# A helical minibinder on the loops of a peptidase C51 domain

The surface covered by the binder was made mostly of loops, with exposed backbone lying among aromatic and polar side chains. It belonged to a peptidase C51 domain-containing protein from Symbiodinium natans. The structures described here were computed, so every effect on binding is a prediction and not a measurement.

Target sequence: MTTAAQPAEPVEAAIEYALKLSGVPYGWWRGGDIPKKAPMWAEDGPAPAPEMVESCNCAGLTNLMLRSVGQPLPSHKDNGCGGTGAYGAVYASVWQSFDLETIYPRGTLLLRKYRSVEDQGHVAVVLEPAGRDAKVLQSHCAGFPSTSPGVNATYTVAESHCGGYYEFAVLPTDWLQPARSGQPASA

Starting binder sequence: MGKKLTREELIKLAKKIIKFMRKRLGDKLEFETAVEHAGDHFQEMVYSEESFKELVEILKEEF

The 63-residue binder had three helices. The first lay against the target's Val117, Glu118, Gly143 and Phe144. The second ran past the target's Gly27, Trp28, Asn57, Gln120 and Tyr114 to a glycine-rich stretch around Thr84, while the third approached the target's Lys37. Each mutant was built on the running best, initially the starting design, and compared with it.

## The second helix and the glycine-rich stretch

The first replacement, Val46→Gln, lay in the loop after the binder's second helix, where valine had rested against the target's Asn79. The mutant ranked higher and became the running best. Glutamine packed against the target's Gly80 instead. A longer, polar side chain may have suited this exposed backbone better, although the shift in contact alone did not establish why.

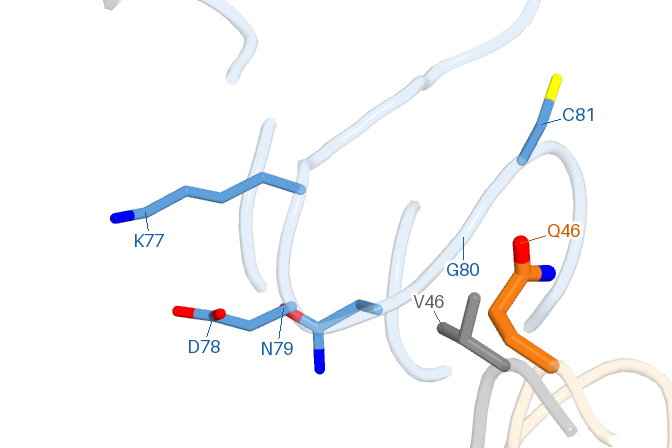
Val46→Gln beside target residues Lys77 to Cys81, with the old side chain in gray, the new one in orange and the target's residues in blue. Only one of the repeated predictions is pictured each time, with dashes for its possible hydrogen bonds; only those that persist from model to model count as bonds in the text.

Glu44→Asp shortened an acidic side chain in the second helix. Glutamate had packed against the target's Gly83 and Tyr114, hydrogen-bonding to the backbone of Thr84 and Gly85 and to the Thr84 side chain. By the model, this mutant was less likely to bind. Aspartate kept the packing and backbone bonds but lost the bond to the threonine side chain. Since the charge was unchanged, shorter reach was the likely cause.

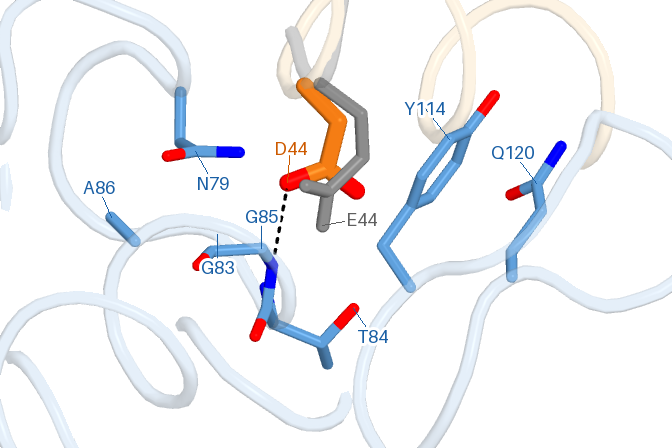
Glu44→Asp among target residues including Gly83, Thr84, Gly85 and Tyr114.

Asp40→Ile/Glu44→Asp paired that shortening with a replacement one turn earlier, where the binder's Asp40 had hydrogen-bonded to the target's Tyr26 and Asn57. The pair ranked lower. Ile40 made neither bond and leaned on the target's Gln120, while Asp44 kept its packing and its bond to the Gly85 backbone but no longer bonded to Thr84. The binder's Gln46 gained contact with the target's Asn79. Lost polar contacts probably mattered, but Asp44 had ranked lower by itself, so the isoleucine's share was uncertain.

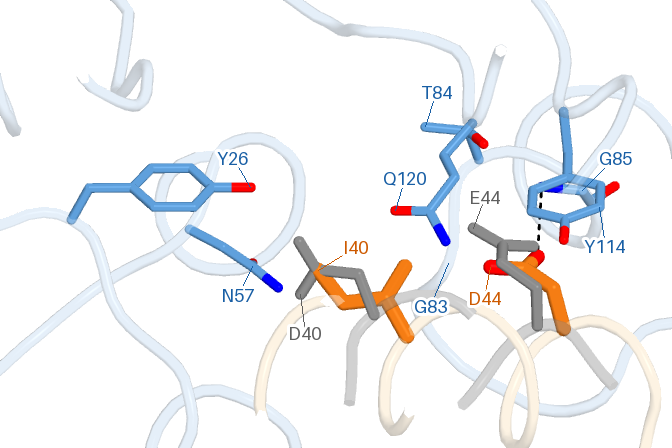
Asp40→Ile/Glu44→Asp with target residues including Tyr26, Asn57, Thr84, Gly85 and Gln120.

Glu44→Leu put a hydrocarbon in place of the carboxylate bonded to the target's Thr84 and Gly85. It was predicted to be severely damaging. The mutant could not be placed on the target with confidence, so no new contacts could be assigned. A bulky, nonpolar group probably fitted poorly against backbone that needed hydrogen-bonding partners.

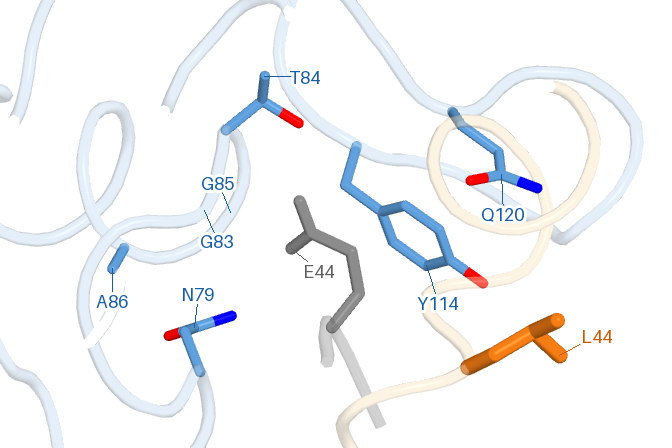
Glu44→Leu laid onto the earlier design's pose, near the target's Gly83, Thr84, Gly85 and Tyr114.

## Backbone around the target's Gly27

Glu36→Asn changed a residue of the second helix that had packed against the target's Gly27. The model made this mutant more likely to bind, and it took over as the running best. Asparagine kept that contact and added hydrogen bonds to the backbone of the target's Tyr26 and Trp28. An amide can both donate and accept hydrogen bonds, which plausibly suited this loop. The gain came despite the loss of a salt bridge between the binder's Lys16 and the target's Glu118.

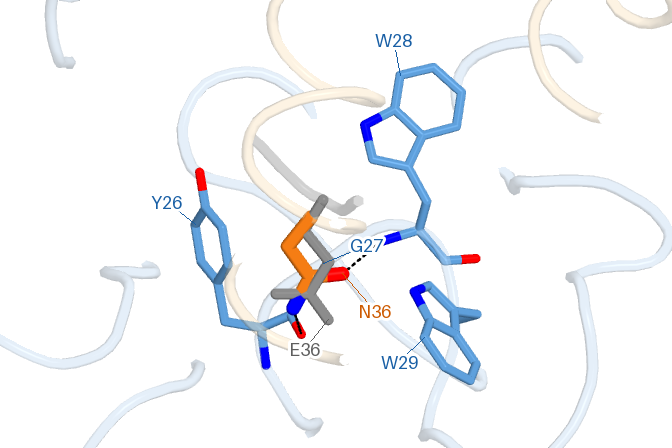
Glu36→Asn alongside the target's Tyr26, Gly27, Trp28 and Trp29.

## The target's Tyr114 to Gln120 segment

In the binder's first helix, Phe20→His replaced a ring that lay against the target's Glu118. The ranking was essentially unchanged, and the replacement was not kept. Histidine lay against the same glutamate, suggesting that either flat ring could supply this contact.

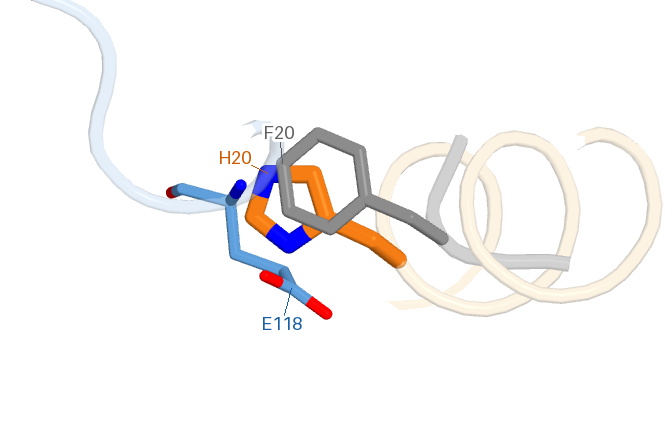
Phe20→His next to the target's Glu118.

His41→Leu altered a residue of the second helix that hydrogen-bonded to the target's Tyr114, packed against Val117 and bonded through its backbone to Gln120. The replacement was predicted to be damaging. Leucine touched both Tyr114 and Val117 but made neither hydrogen bond. The binder's His37 also lost its backbone bond to Gln120 and Lys16 lost contact with Glu118, although Glu44 gained packing on the target's Thr84. Nonpolar contact apparently could not stand in for histidine's polar ring.

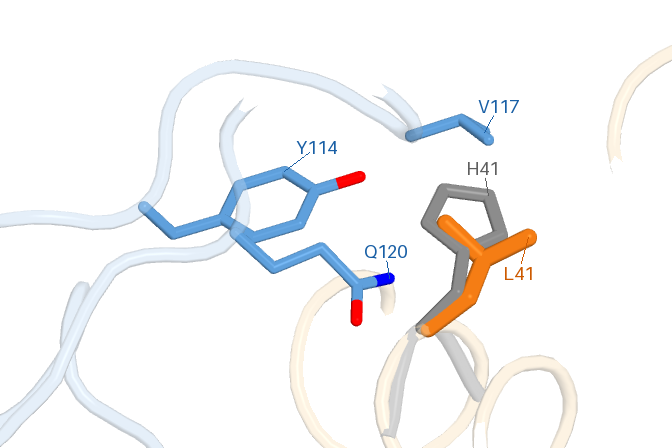
His41→Leu with the target's Tyr114, Val117 and Gln120.

## The third helix and the target's Ile34

Lys53→Leu lay in the binder's third helix, where lysine had only grazed the target's Ile34. This mutant ranked about level with the running best and was set aside. Leucine did pack against Ile34, but a small hydrophobic contact at the rim seemed to add little.

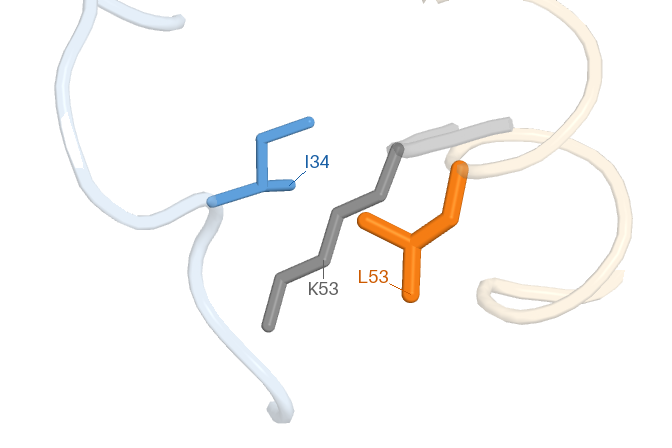
Lys53→Leu near the target's Ile34.

## Polar sites along the second helix

Asp40→Asn exchanged an acid for an amide of similar size. In the running best, this aspartate hydrogen-bonded to the target's Tyr26, Trp28 and Asn57. The exchange was predicted to be advantageous and was carried forward. Asparagine bonded to Tyr26, Asn57 and Gln120, and the binder's Gln46 gained a bond to the target's Lys77 backbone. Meanwhile the binder's Val35 lost contact with the target's Trp29, and His41 lost its backbone bond to Gln120. A neutral group able to donate as well as accept probably matched these uncharged polar neighbors better, and may have been easier to bury.

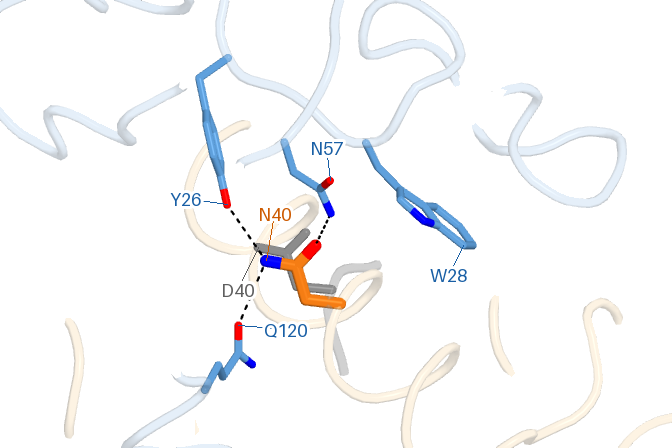
Asp40→Asn among the target's Tyr26, Trp28, Asn57 and Gln120.

Glu44→Gln made a similar exchange at the glutamate bonded to the target's Thr84 and Gly85. It was predicted to be tolerated, and the running best kept glutamate. Glutamine retained the Gly85 backbone bond and the Tyr114 packing, and gave up Thr84 for a hydrogen bond to the target's Asn79. The charge thus appeared dispensable when a polar side chain was long enough to find another partner.

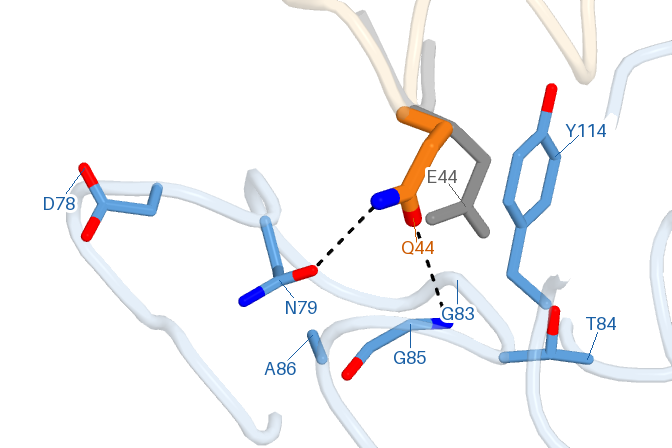
Glu44→Gln with target residues including Asn79, Thr84, Gly85 and Tyr114.

Glu44→Ala cut the same side chain back to a methyl group, removing the part that reached the target's Thr84 and Gly85. This mutant ranked lower. Alanine touched only Tyr114, and the missing hydrogen bonds probably explained the drop. The predicted harm was smaller than with leucine, perhaps because alanine pushed no nonpolar bulk into the site.

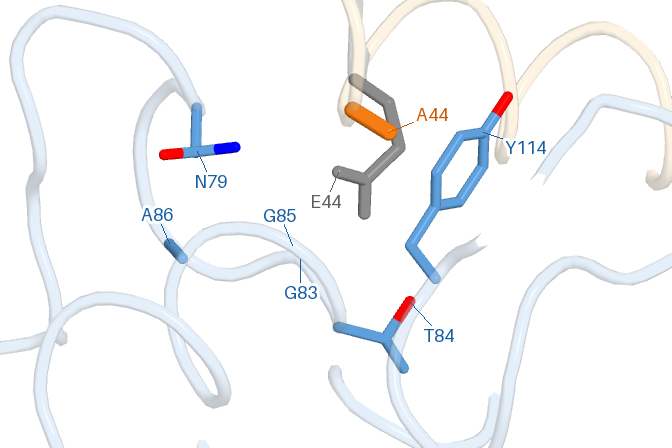
Glu44→Ala facing target residues including Gly83, Thr84, Gly85 and Tyr114.

## The first helix and the target's Glu118

Phe20→His was tried again, now with Asn40 in the binder and the phenylalanine still resting on the target's Glu118. By the model, the mutant was about as likely to bind as the running best, and it was not retained. Histidine kept the packing and added a hydrogen bond to the Glu118 backbone, while the binder's Val35 regained contact with the target's Trp29. The added bond may have done little more than replace one with water.

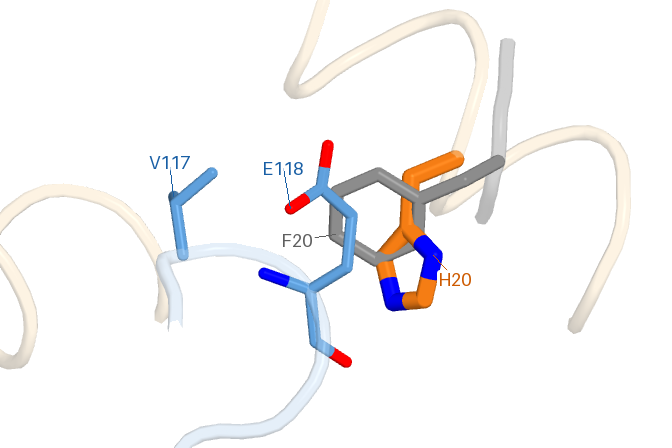
Phe20→His beside the target's Val117 and Glu118.

## The second helix near the target's tryptophans

Phe31→Leu changed a residue early in the second helix that had no persistent contact with the target. The ranking hardly moved, and phenylalanine stayed. Leucine made no lasting contact either, consistent with a position outside the interface.

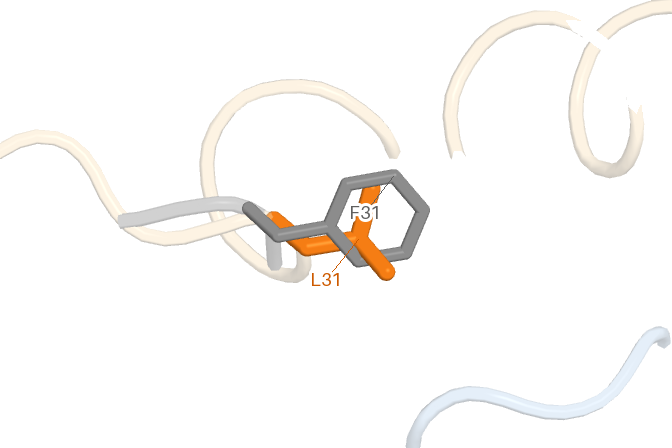
Phe31→Leu, with no target residue close enough to be drawn.

Thr33→Asp/Gly39→Ala combined replacements in the same helix. The threonine had no stable target contact, and the glycine had only brushed the target's Trp28. Together they ranked higher, giving a new running best. Asp33 still made no lasting contact, whereas Ala39 packed against the target's Trp28 and Trp29. The binder's Glu32 and Val35 gained contacts with the target's Gly31 and Trp29, respectively, and Asn40 bonded to Trp28, while Gln43 lost contact with the target's Trp41. Alanine may have filled a small gap and steadied the helix, but neither replacement was tested alone, so the credit belonged to the pair.

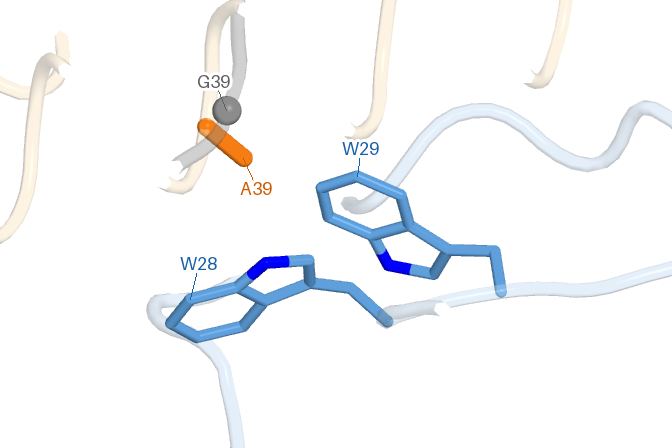
Gly39→Ala against the target's Trp28 and Trp29.

Phe31→Leu was repeated on this new background, where the phenylalanine still lacked a lasting target contact. It was predicted to be tolerated and was not adopted. Leucine likewise stayed clear of the target. The binder's Glu32 lost contact with the target's Gly31, apparently at little cost.

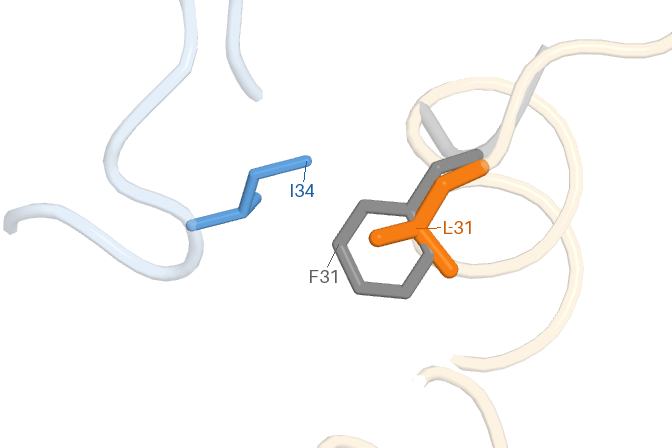
Phe31→Leu with the target's Ile34.

## Around the target's Tyr114

Glu44→Gln was also revisited, with glutamate still packed against the target's Gly83 and Tyr114 and bonded to Thr84 and Gly85. The mutant ranked about the same, so glutamate remained. Glutamine bonded to the target's Asn79 and packed against it and Tyr114, this time without the Gly85 bond. The binder's Lys16 lost contact with the target's Glu118, as did Ala39 and Phe52 with Trp29. The contacts did not fully explain the unchanged rank, though the Asn79 bond may again have compensated.

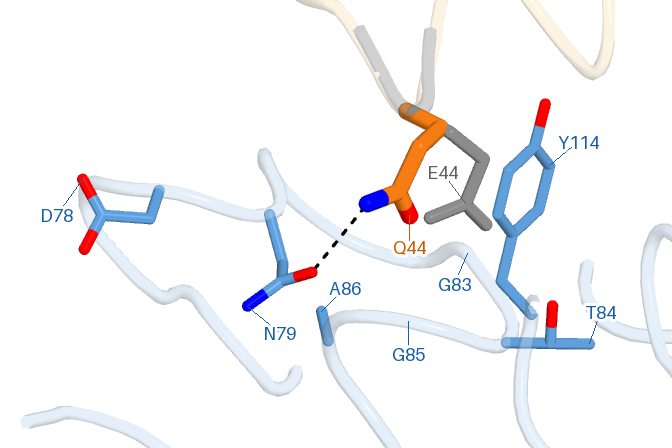
Glu44→Gln near target residues including Asn79, Gly83, Thr84 and Tyr114.

His41→Tyr enlarged the ring that hydrogen-bonded to the target's Tyr114 and packed against Val117. The model judged this mutant less likely to bind. Tyrosine kept only the Val117 contact, and the binder's Lys16 lost its packing on the target's Glu118. Like leucine, tyrosine failed to bond to Tyr114, suggesting that the placement of histidine's ring nitrogen mattered more than hydrophobic or aromatic character.

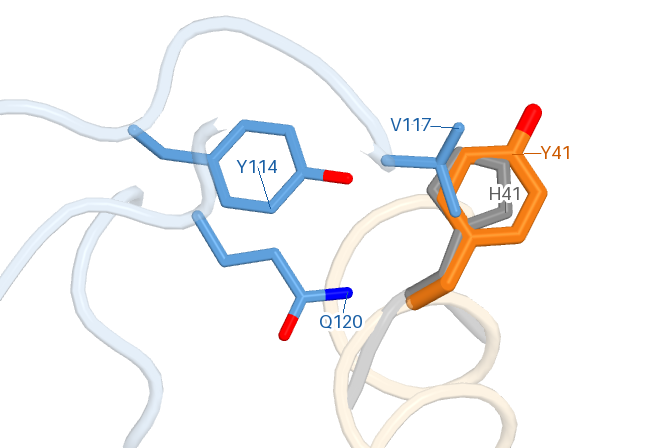
His41→Tyr with the target's Tyr114, Val117 and Gln120.

## The surface and its preferences

The best design overall carried Thr33→Asp/Glu36→Asn/Gly39→Ala/Asp40→Asn/Val46→Gln. It ranked far higher than the starting design, and its interface was predicted with confidence.

Final binder sequence: MGKKLTREELIKLAKKIIKFMRKRLGDKLEFEDAVNHAANHFQEMQYSEESFKELVEILKEEF

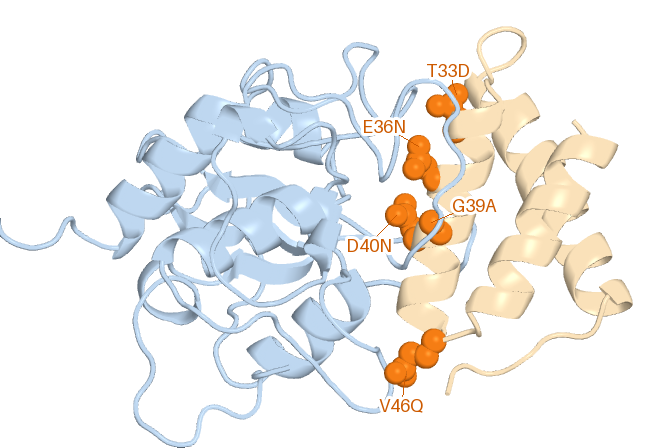
The whole final complex, with the target in pale blue, the binder in pale orange and the side chains that differ from the start as orange spheres.

The binder's second helix carried most of the modeled interface, and the predictions favored well-placed polar side chains along it. They preferred asparagine at 36 for the target's backbone around Trp28, and asparagine at 40 among the target's Tyr26, Trp28, Asn57 and Gln120. Position 41 was best served by histidine, bonded to the target's Tyr114. Position 44 needed a long polar side chain, either glutamate reaching the target's Thr84 and Gly85 or glutamine reaching Asn79. In the following loop, glutamine was favored at 46, beside the target's Lys77 and Gly80.

Alanine at 39, against the target's tryptophans, was favored in combination with aspartate at 33. The binder's His37 and Gln43 bonded to the target's Val117 and Cys81 backbones, respectively, but were never varied. The replacements tried at 20, 31 and 53 made little predicted difference. The predictions argued against shortening the side chain at 44, against leucine or tyrosine at 41, and most strongly against a bulky hydrophobic residue such as leucine at 44.